# Shaping a nanobody against a DUF4240 protein

The target is a DUF4240 domain-containing protein from Bacteroidota, or possibly one domain of it. Its site combines helices, strands and loops, with acidic side chains beside hydrophobic ones.

Target sequence: MKWYAVRRLVRDRFGKRPDLNAILYLIGINELGMIKDSFEKEEKEDLMHIAICRLFSQDGYFEYQGRDDEGWPHYTTIKPFPKSNLKEQEELIKKRVVQYFEDERLIGE

Starting nanobody: QVQLVESGGGLVQAGGSLRLSCAASGFTGSFFYMAWYRQAPGKEREWVAAISVPLDEKKYADSVKGRFTISRDNAKNTVYLQMNSLKPEDTAVYYCYVRNGRKYWGQGTQVTVSA

Co-folded model of the target and the binder:
Amino acid sequence: MKWYAVRRLVRDRFGKRPDLNAILYLIGINELGMIKDSFEKEEKEDLMHIAICRLFSQDGYFEYQGRDDEGWPHYTTIKPFPKSNLKEQEELIKKRVVQYFEDERLIGE
Amino acid sequence: QVQLVESGGGLVQAGGSLRLSCAASGFTGSFFYMAWYRQAPGKEREWVAAISVPLDEKKYADSVKGRFTISRDNAKNTVYLQMNSLKPEDTAVYYCYVRNGRKYWGQGTQVTVSA
Repeated sequence: MKWYAVRRLVRDRFGKRPDLNAILYLIGINELGMIKDSFEKEEKEDLMHIAICRLFSQDGYFEYQGRDDEGWPHYTTIKPFPKSNLKEQEELIKKRVVQYFEDERLIGE
Repeated sequence: QVQLVESGGGLVQAGGSLRLSCAASGFTGSFFYMAWYRQAPGKEREWVAAISVPLDEKKYADSVKGRFTISRDNAKNTVYLQMNSLKPEDTAVYYCYVRNGRKYWGQGTQVTVSA
């Protein structure tokens, strides 16, 4: 399963095994594009939210609307995310994370 | 300039219901996080309920679980708080809070629950 390849890559770059939220945070940082030593807790949460919006925009759940004057990406909700239990949502998110890393050429096929 | 307008507050008898609304203007995208806080006289502002927009995850303070329901309109930047089985202890100014990397607060709406 390519999920372990993603986790291994992140561990090798940052020195510890990440959970899903840590990977979402890193995706959010990549989408924001801002170099910053640290973010506040609420900013970290919003970076993870940005990651979710980015991951599912290709499926038509969210639509990118550009950036505000401080560079934060904006999304509009197009359709509600599928109703499922938390475990099923987590597995779907993991699959889109793998797709993201493949599309960014960070892991092999 | 983002402006938040709360509405739906008022005076209600214990056991009654109110529905609060918070509408954002001056903003065309979706907020990632929408919440309600409240502040009773002489107390610190306390978190009541929140919804995380991408996945519609809802969380509640223990004091309101089962009585309050947070929701939002997917097409609009509007968040709601349905308050049922109200108690005098719920008397407070209720504040809307939203964010998308930047934080915004409403001016508040008074909720008064008489015994």

Numbering runs sequentially along each chain rather than following an antibody scheme. All structures and outcomes here are model predictions, untested by experiment. Each round makes swaps in the nanobody and compares the result with the parent sequence, the best design so far.

## Round 1: isoleucine in place of Phe27, arginine in place of Tyr97

Q: Phe27, in CDR1, rests against target His74, while Tyr97, in CDR3, hydrogen-bonds to target Glu42. What follows from swapping both?

A: The pair is predicted to be severely damaging, and no reliable pose emerges. Arginine might seem suited to glutamate, but charge matching guarantees no fit, and either swap could be responsible.

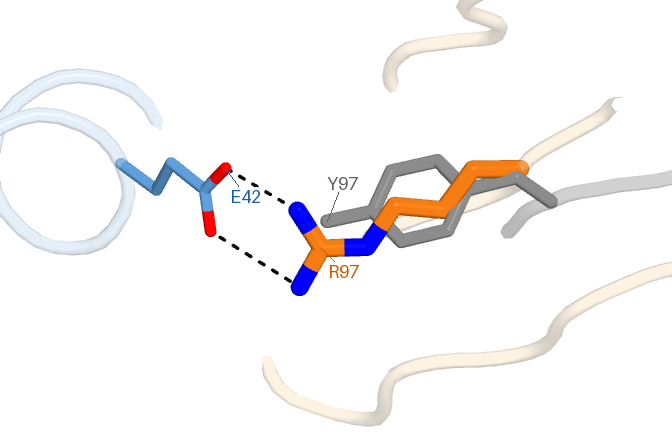
Arginine in place of Tyr97 near target Glu42, with the old side chain gray, the new one orange and target residues blue. The close-ups each come from a single predicted structure, whose polar contacts are dashed; some don't hold up in repeat predictions, and the text doesn't count them.

## Round 2: tryptophan in place of Leu55, glycine in place of Lys103

Q: Leu55, in CDR2, lies against target Ile52 and Phe81; Lys103, in CDR3, forms salt bridges with target Glu40 and Glu42. How do a larger and a smaller residue fare?

A: The variant is predicted to bind worse, and its placement is uncertain. Glycine cannot form salt bridges, and tryptophan may be too bulky.

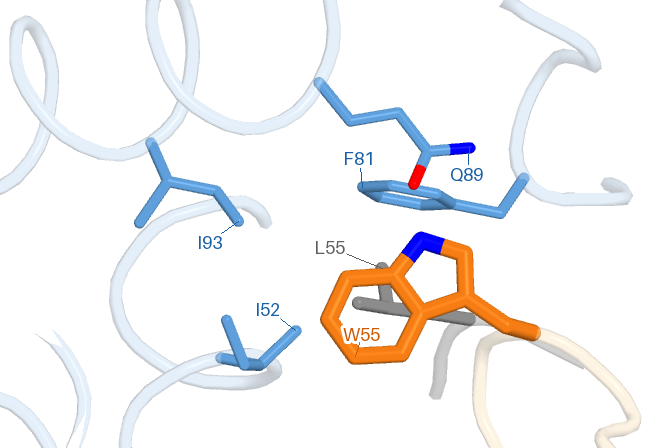
Tryptophan in place of Leu55, with target Ile52, Phe81, Gln89 and Ile93.

## Round 3: threonine in place of Ser30, leucine in place of Lys103

Q: Ser30, in CDR1, pairs backbones with target Tyr75 and also hydrogen-bonds to the main chain there and at Thr77. Lys103 bridges to the target's glutamates. What do these swaps do?

A: Predicted binding is worse. Thr30 keeps the backbone pairing and the Thr77 bond but drops the additional Tyr75 bond. Leu103 finds no lasting partner, so lost charge pairing is a plausible cause.

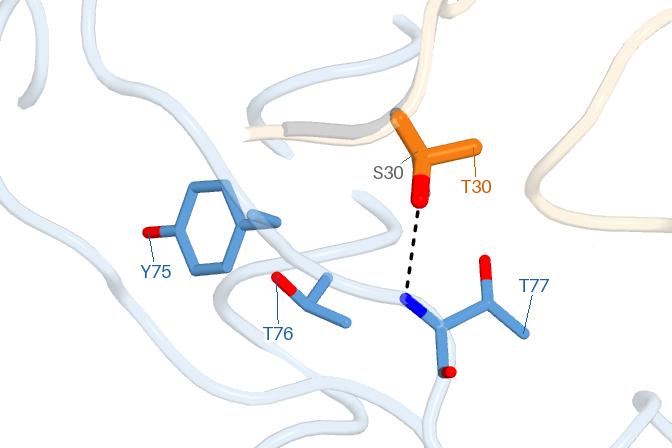
Threonine in place of Ser30, with target Tyr75, Thr76 and Thr77.

## Round 4: alanine in place of Pro54

Q: Pro54, in CDR2, sits against the target's helical His49, Ile52 and Cys53. What happens without its ring?

A: Alanine is predicted to be advantageous and enters the parent sequence. It keeps His49 and Ile52 but loses Cys53. The contacts do not explain the gain; perhaps the loop settles more easily without proline's constraint.

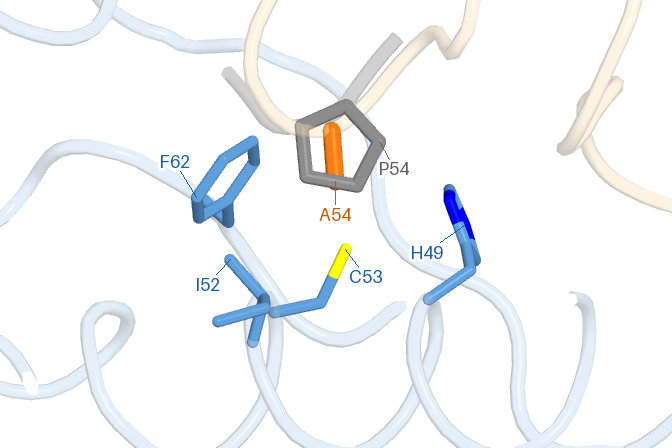
Alanine in place of Pro54, with target His49, Ile52, Cys53 and Phe62.

## Round 5: glutamine in place of Tyr33, histidine in place of Arg102

Q: Tyr33, in CDR1, has no consistent target partner, whereas Arg102, in CDR3, forms salt bridges with target Asp69 and Glu70. Where do these swaps lead?

A: The variant is predicted to bind better, and both swaps carry forward. His102 hydrogen-bonds to target Asp68 and leans on Glu70, while Gln33 grazes target Glu45. Elsewhere, binder Asn74 bonds to target Thr77 and binder Asn100 rests on target His74, though binder Gly101 loses its bond to target Asp46. Neither swap can claim the gain alone, but the arginine's salt bridges appear dispensable.

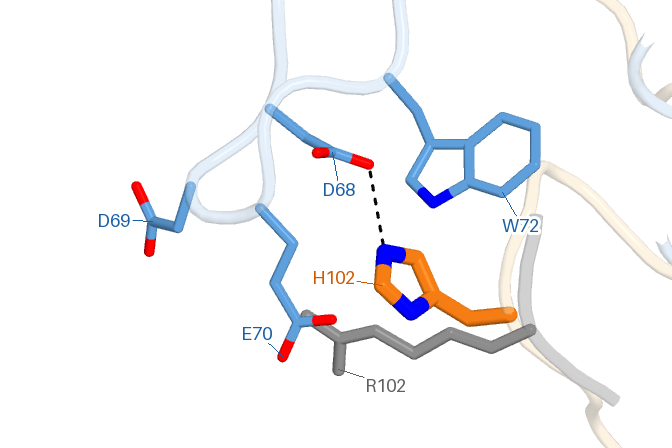
Histidine in place of Arg102, with target Asp68, Asp69, Glu70 and Trp72.

## Round 6: isoleucine in place of Phe32, proline in place of Ala54

Q: Phe32, in CDR1, nestles among target Asp46, His49, Ile50, Trp72 and His74; Ala54 touches target His49 and Ile52. What comes of changing both?

A: Predicted binding is far worse, with no trustworthy pose. Proline allowed a pose earlier, so suspicion falls mainly on losing the broad aromatic ring.

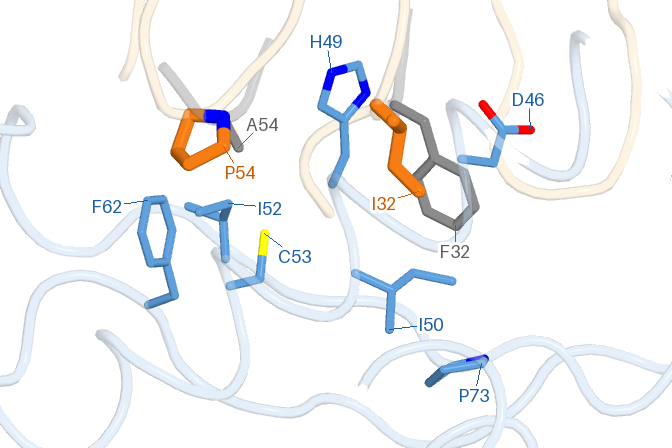
Isoleucine in place of Phe32 and proline in place of Ala54, with target residues including His49, Ile50 and Ile52.

## Round 7: glutamine in place of Thr28, tyrosine in place of Ser30

Q: In CDR1, Thr28 only brushes target Thr76, while Ser30 hydrogen-bonds to target Tyr75 and Thr77. What do larger side chains bring?

A: They are predicted to be highly damaging, leaving the binding arrangement unresolved. Tyrosine may not fit where the backbones meet, although glutamine could contribute.

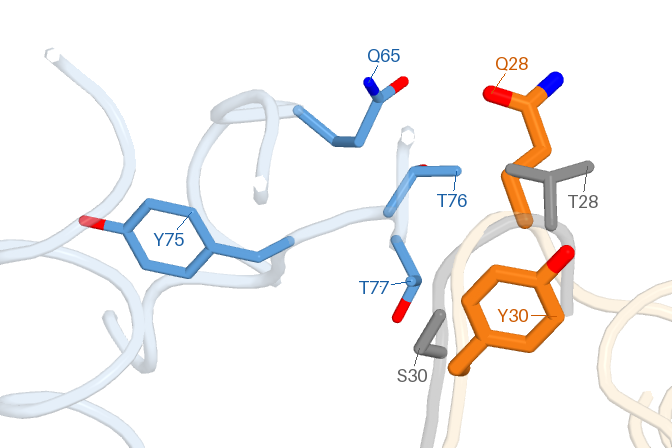
Glutamine in place of Thr28 and tyrosine in place of Ser30, with target Gln65, Tyr75, Thr76 and Thr77.

## Round 8: valine in place of Ser30, glutamate in place of Phe31

Q: Ser30 bonds to the target strand, and its neighbor Phe31 skims target His49. How does this pair of swaps perform?

A: It is predicted to bind far worse, without a dependable pose. Valine offers no side-chain hydrogen bond, and glutamate puts charge where a hydrophobic ring was; either might unsettle CDR1.

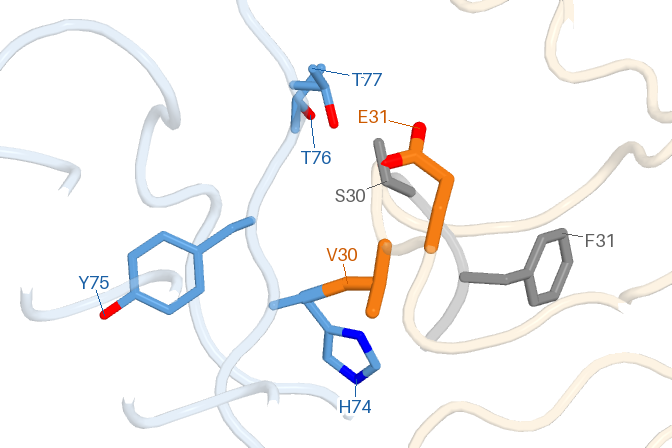
Valine in place of Ser30 and glutamate in place of Phe31, with target His74 through Thr77.

## Round 9: aspartate in place of Ser30, leucine in place of Phe31

Q: Ser30 still bonds to target Tyr75 and Thr77, and Phe31 still skims target His49. What about aspartate and leucine?

A: Together they are predicted to be advantageous and join the parent sequence. Asp30 keeps the strand bonds and adds contact with target Thr76, while Leu31 stays peripheral. Binder Gly101 regains target Asp46, although binder Phe27 and Asn74 lose their contacts. A short polar side chain may suit this strand edge, but both swaps could matter.

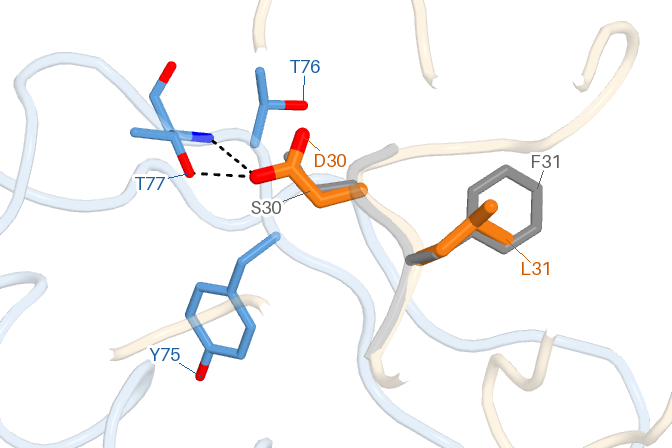
Aspartate in place of Ser30 and leucine in place of Phe31, with target Tyr75, Thr76 and Thr77.

## Round 10: tryptophan in place of Leu55, threonine in place of Asp56

Q: Leu55 meets target Ile52 and Phe81, and adjacent Asp56 lightly touches target Lys83. What is the effect of swapping both?

A: The change is predicted to be damaging. Trp55 keeps Ile52 but trades Phe81 for target Ile93, and Thr56 makes no persistent contact. Both tryptophan variants fall short, suggesting leucine fits better, though neither isolates it.

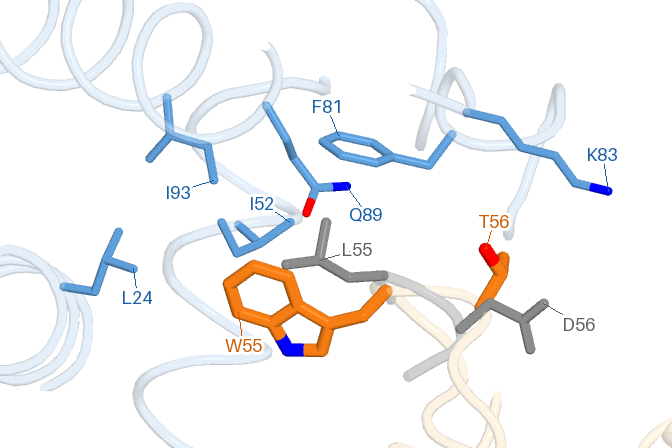
Tryptophan in place of Leu55 and threonine in place of Asp56, with target residues including Ile52, Phe81, Lys83 and Ile93.

## Round 11: glycine in place of Asp30, glutamine in place of Leu55

Q: Asp30 engages target Tyr75 through Thr77, and Leu55 covers target Ile52 and Phe81. How do glycine and glutamine compare?

A: Much worse binding is predicted, and no convincing pose remains. Glycine removes side-chain bonding while glutamine brings polarity to a greasy patch, plausibly weakening both anchors.

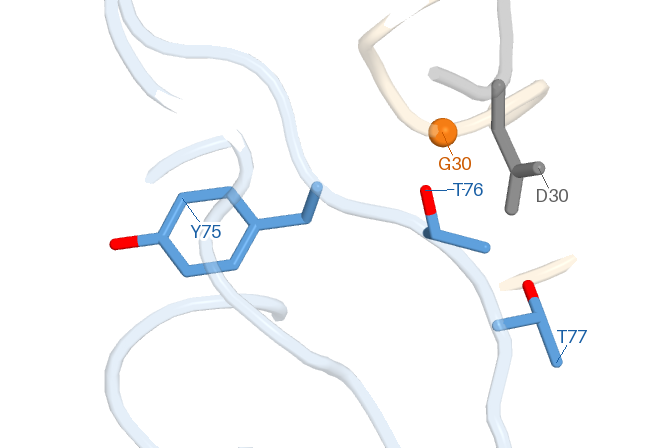
Glycine in place of Asp30, with target Tyr75, Thr76 and Thr77.

## Round 12: glutamate in place of Asp56, tryptophan in place of Gly101

Q: Asp56 grazes target Lys83, and Gly101, in CDR3, bonds through its backbone to target Asp46. What does added bulk do?

A: It is predicted to be strongly damaging. Glu56 still grazes Lys83. Trp101 keeps the Asp46 bond and spreads across target Leu47, Ile50, Trp72 and Pro73. However, binder Phe32 loses target Trp72, Ala54 loses target His49, and His102 loses its bond to target Asp68. The large ring probably gains contacts by displacing others.

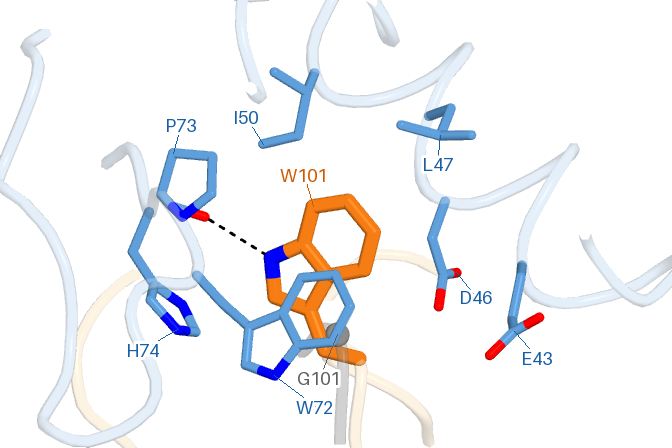
Tryptophan in place of Gly101, with target residues including Asp46, Leu47, Ile50, Trp72 and Pro73.

## Round 13: serine in place of Asp30

Q: Asp30 pairs with target Tyr75, touches Thr76 and bonds to Thr77. What happens when serine returns?

A: This single swap is predicted to bind far worse. Ser30 bonds to target His74 and Tyr75 but loses Thr76, Thr77 and the backbone pairing. Binder Ala54 and Gly101 also lose contacts. Serine held the strand when Phe31 was present, so the need for aspartate may depend on neighboring Leu31.

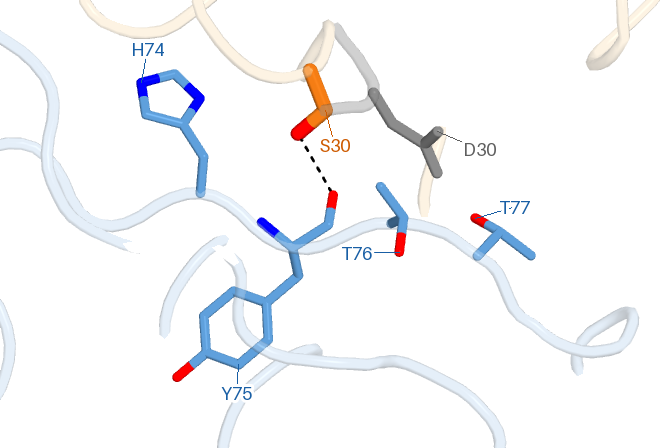
Serine in place of Asp30, with target His74 through Thr77.

## Round 14: threonine in place of Asp30, isoleucine in place of Arg99

Q: Asp30 holds the target strand, while Arg99, in CDR3, forms salt bridges with target Glu42, Glu45 and Asp46. How do the replacements fare?

A: Severe damage is predicted, with no credible pose. Threonine permitted a pose earlier, so removing positive charge from this acidic helix is the likelier cause, though not an isolated one.

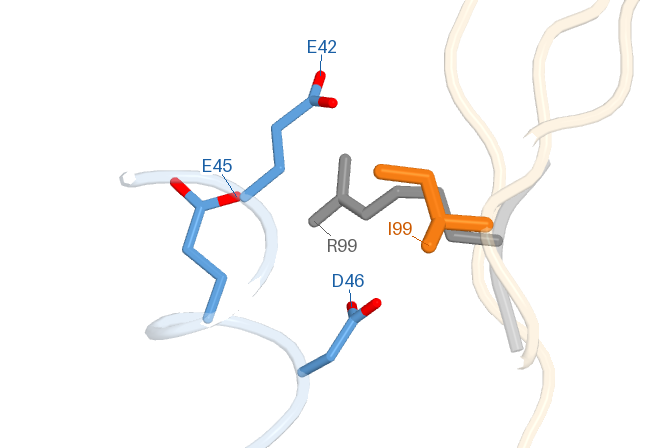
Isoleucine in place of Arg99, laid onto the earlier design's pose, with target Glu42, Glu45 and Asp46.

## Round 15: lysine in place of Gly29, glycine in place of Asp56

Q: Gly29, in CDR1, lightly contacts target Gln65, Tyr75 and Thr76; Asp56 brushes target Lys83. What results from changing them?

A: The variant is predicted to bind much worse. Lys29 lies against target His74, and Gly56 has no stable partner. Binder Asp30 loses its backbone pairing, and Phe32 leaves target Ile50 and Trp72. Glycine at 29 may permit the loop shape these contacts require.

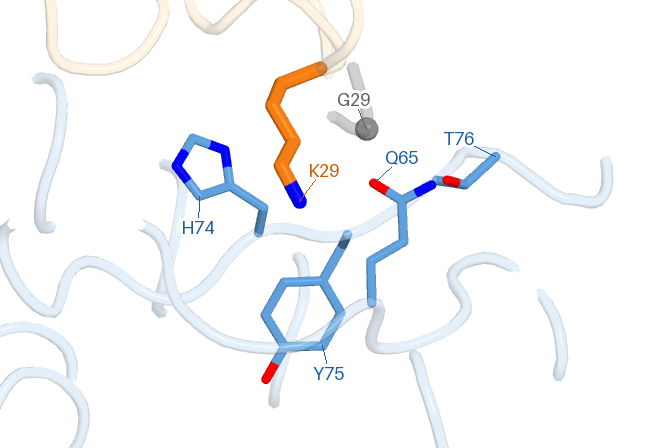
Lysine in place of Gly29, with target Gln65, His74, Tyr75 and Thr76.

## Round 16: methionine in place of Thr28, leucine in place of Phe32

Q: Thr28 skims target Gln65 and His74, while Phe32 spans the target's helix and strand. What do these hydrophobic swaps yield?

A: They are predicted to be damaging. Met28 reaches target Arg67, Asp68 and His74, but Leu32 retains only target Asp46 and Ile50. Binder Ala54 loses target His49 and Ile52. Gains elsewhere apparently cannot make up for weaker central packing.

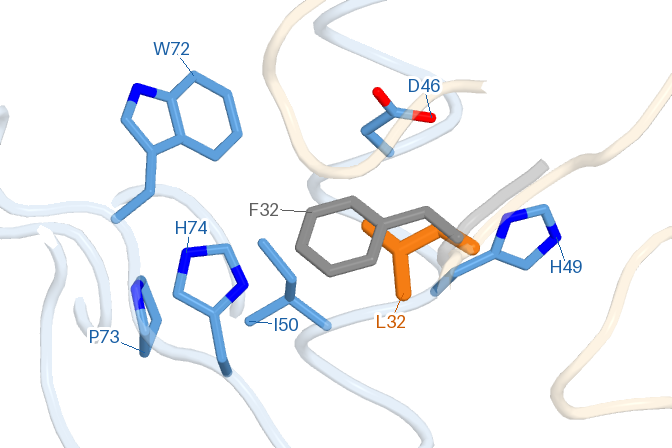
Leucine in place of Phe32, with target Asp46, His49, Ile50, Trp72, Pro73 and His74.

## The resulting design

The best design comes from round 9, carrying Asp30, Leu31, Gln33, Ala54 and His102. It is predicted to bind far better than the start, with a confidently modelled interface.

Final nanobody: QVQLVESGGGLVQAGGSLRLSCAASGFTGDLFQMAWYRQAPGKEREWVAAISVALDEKKYADSVKGRFTISRDNAKNTVYLQMNSLKPEDTAVYYCYVRNGHKYWGQGTQVTVSA

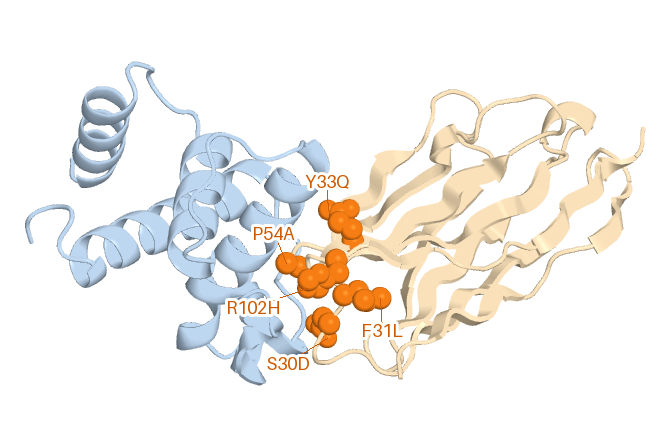
The whole final complex, with the target pale blue, the binder pale orange and side chains differing from the start as orange spheres.

## What this target wants

The predictions favor aspartate at binder position 30 against the target's Tyr75–Thr77 strand, and phenylalanine at 32 between helix and strand. In CDR2, they favor small Ala54 against target His49, Ile52 and Phe62, with hydrophobic Leu55 on target Ile52 and Phe81.

In CDR3, they favor positively charged Arg99 and Lys103 facing the target's acidic residues from Glu40 to Asp46, supported by Tyr97's hydrogen bond to target Glu42. Neutral, polar His102 suffices beside target Asp68 and Glu70.

They disfavor losing those positive charges, shrinking Phe32, or adding bulk at binder positions 29, 55 and 101, though that evidence comes from paired swaps. New contacts are a poor bargain when they dislodge the existing anchors.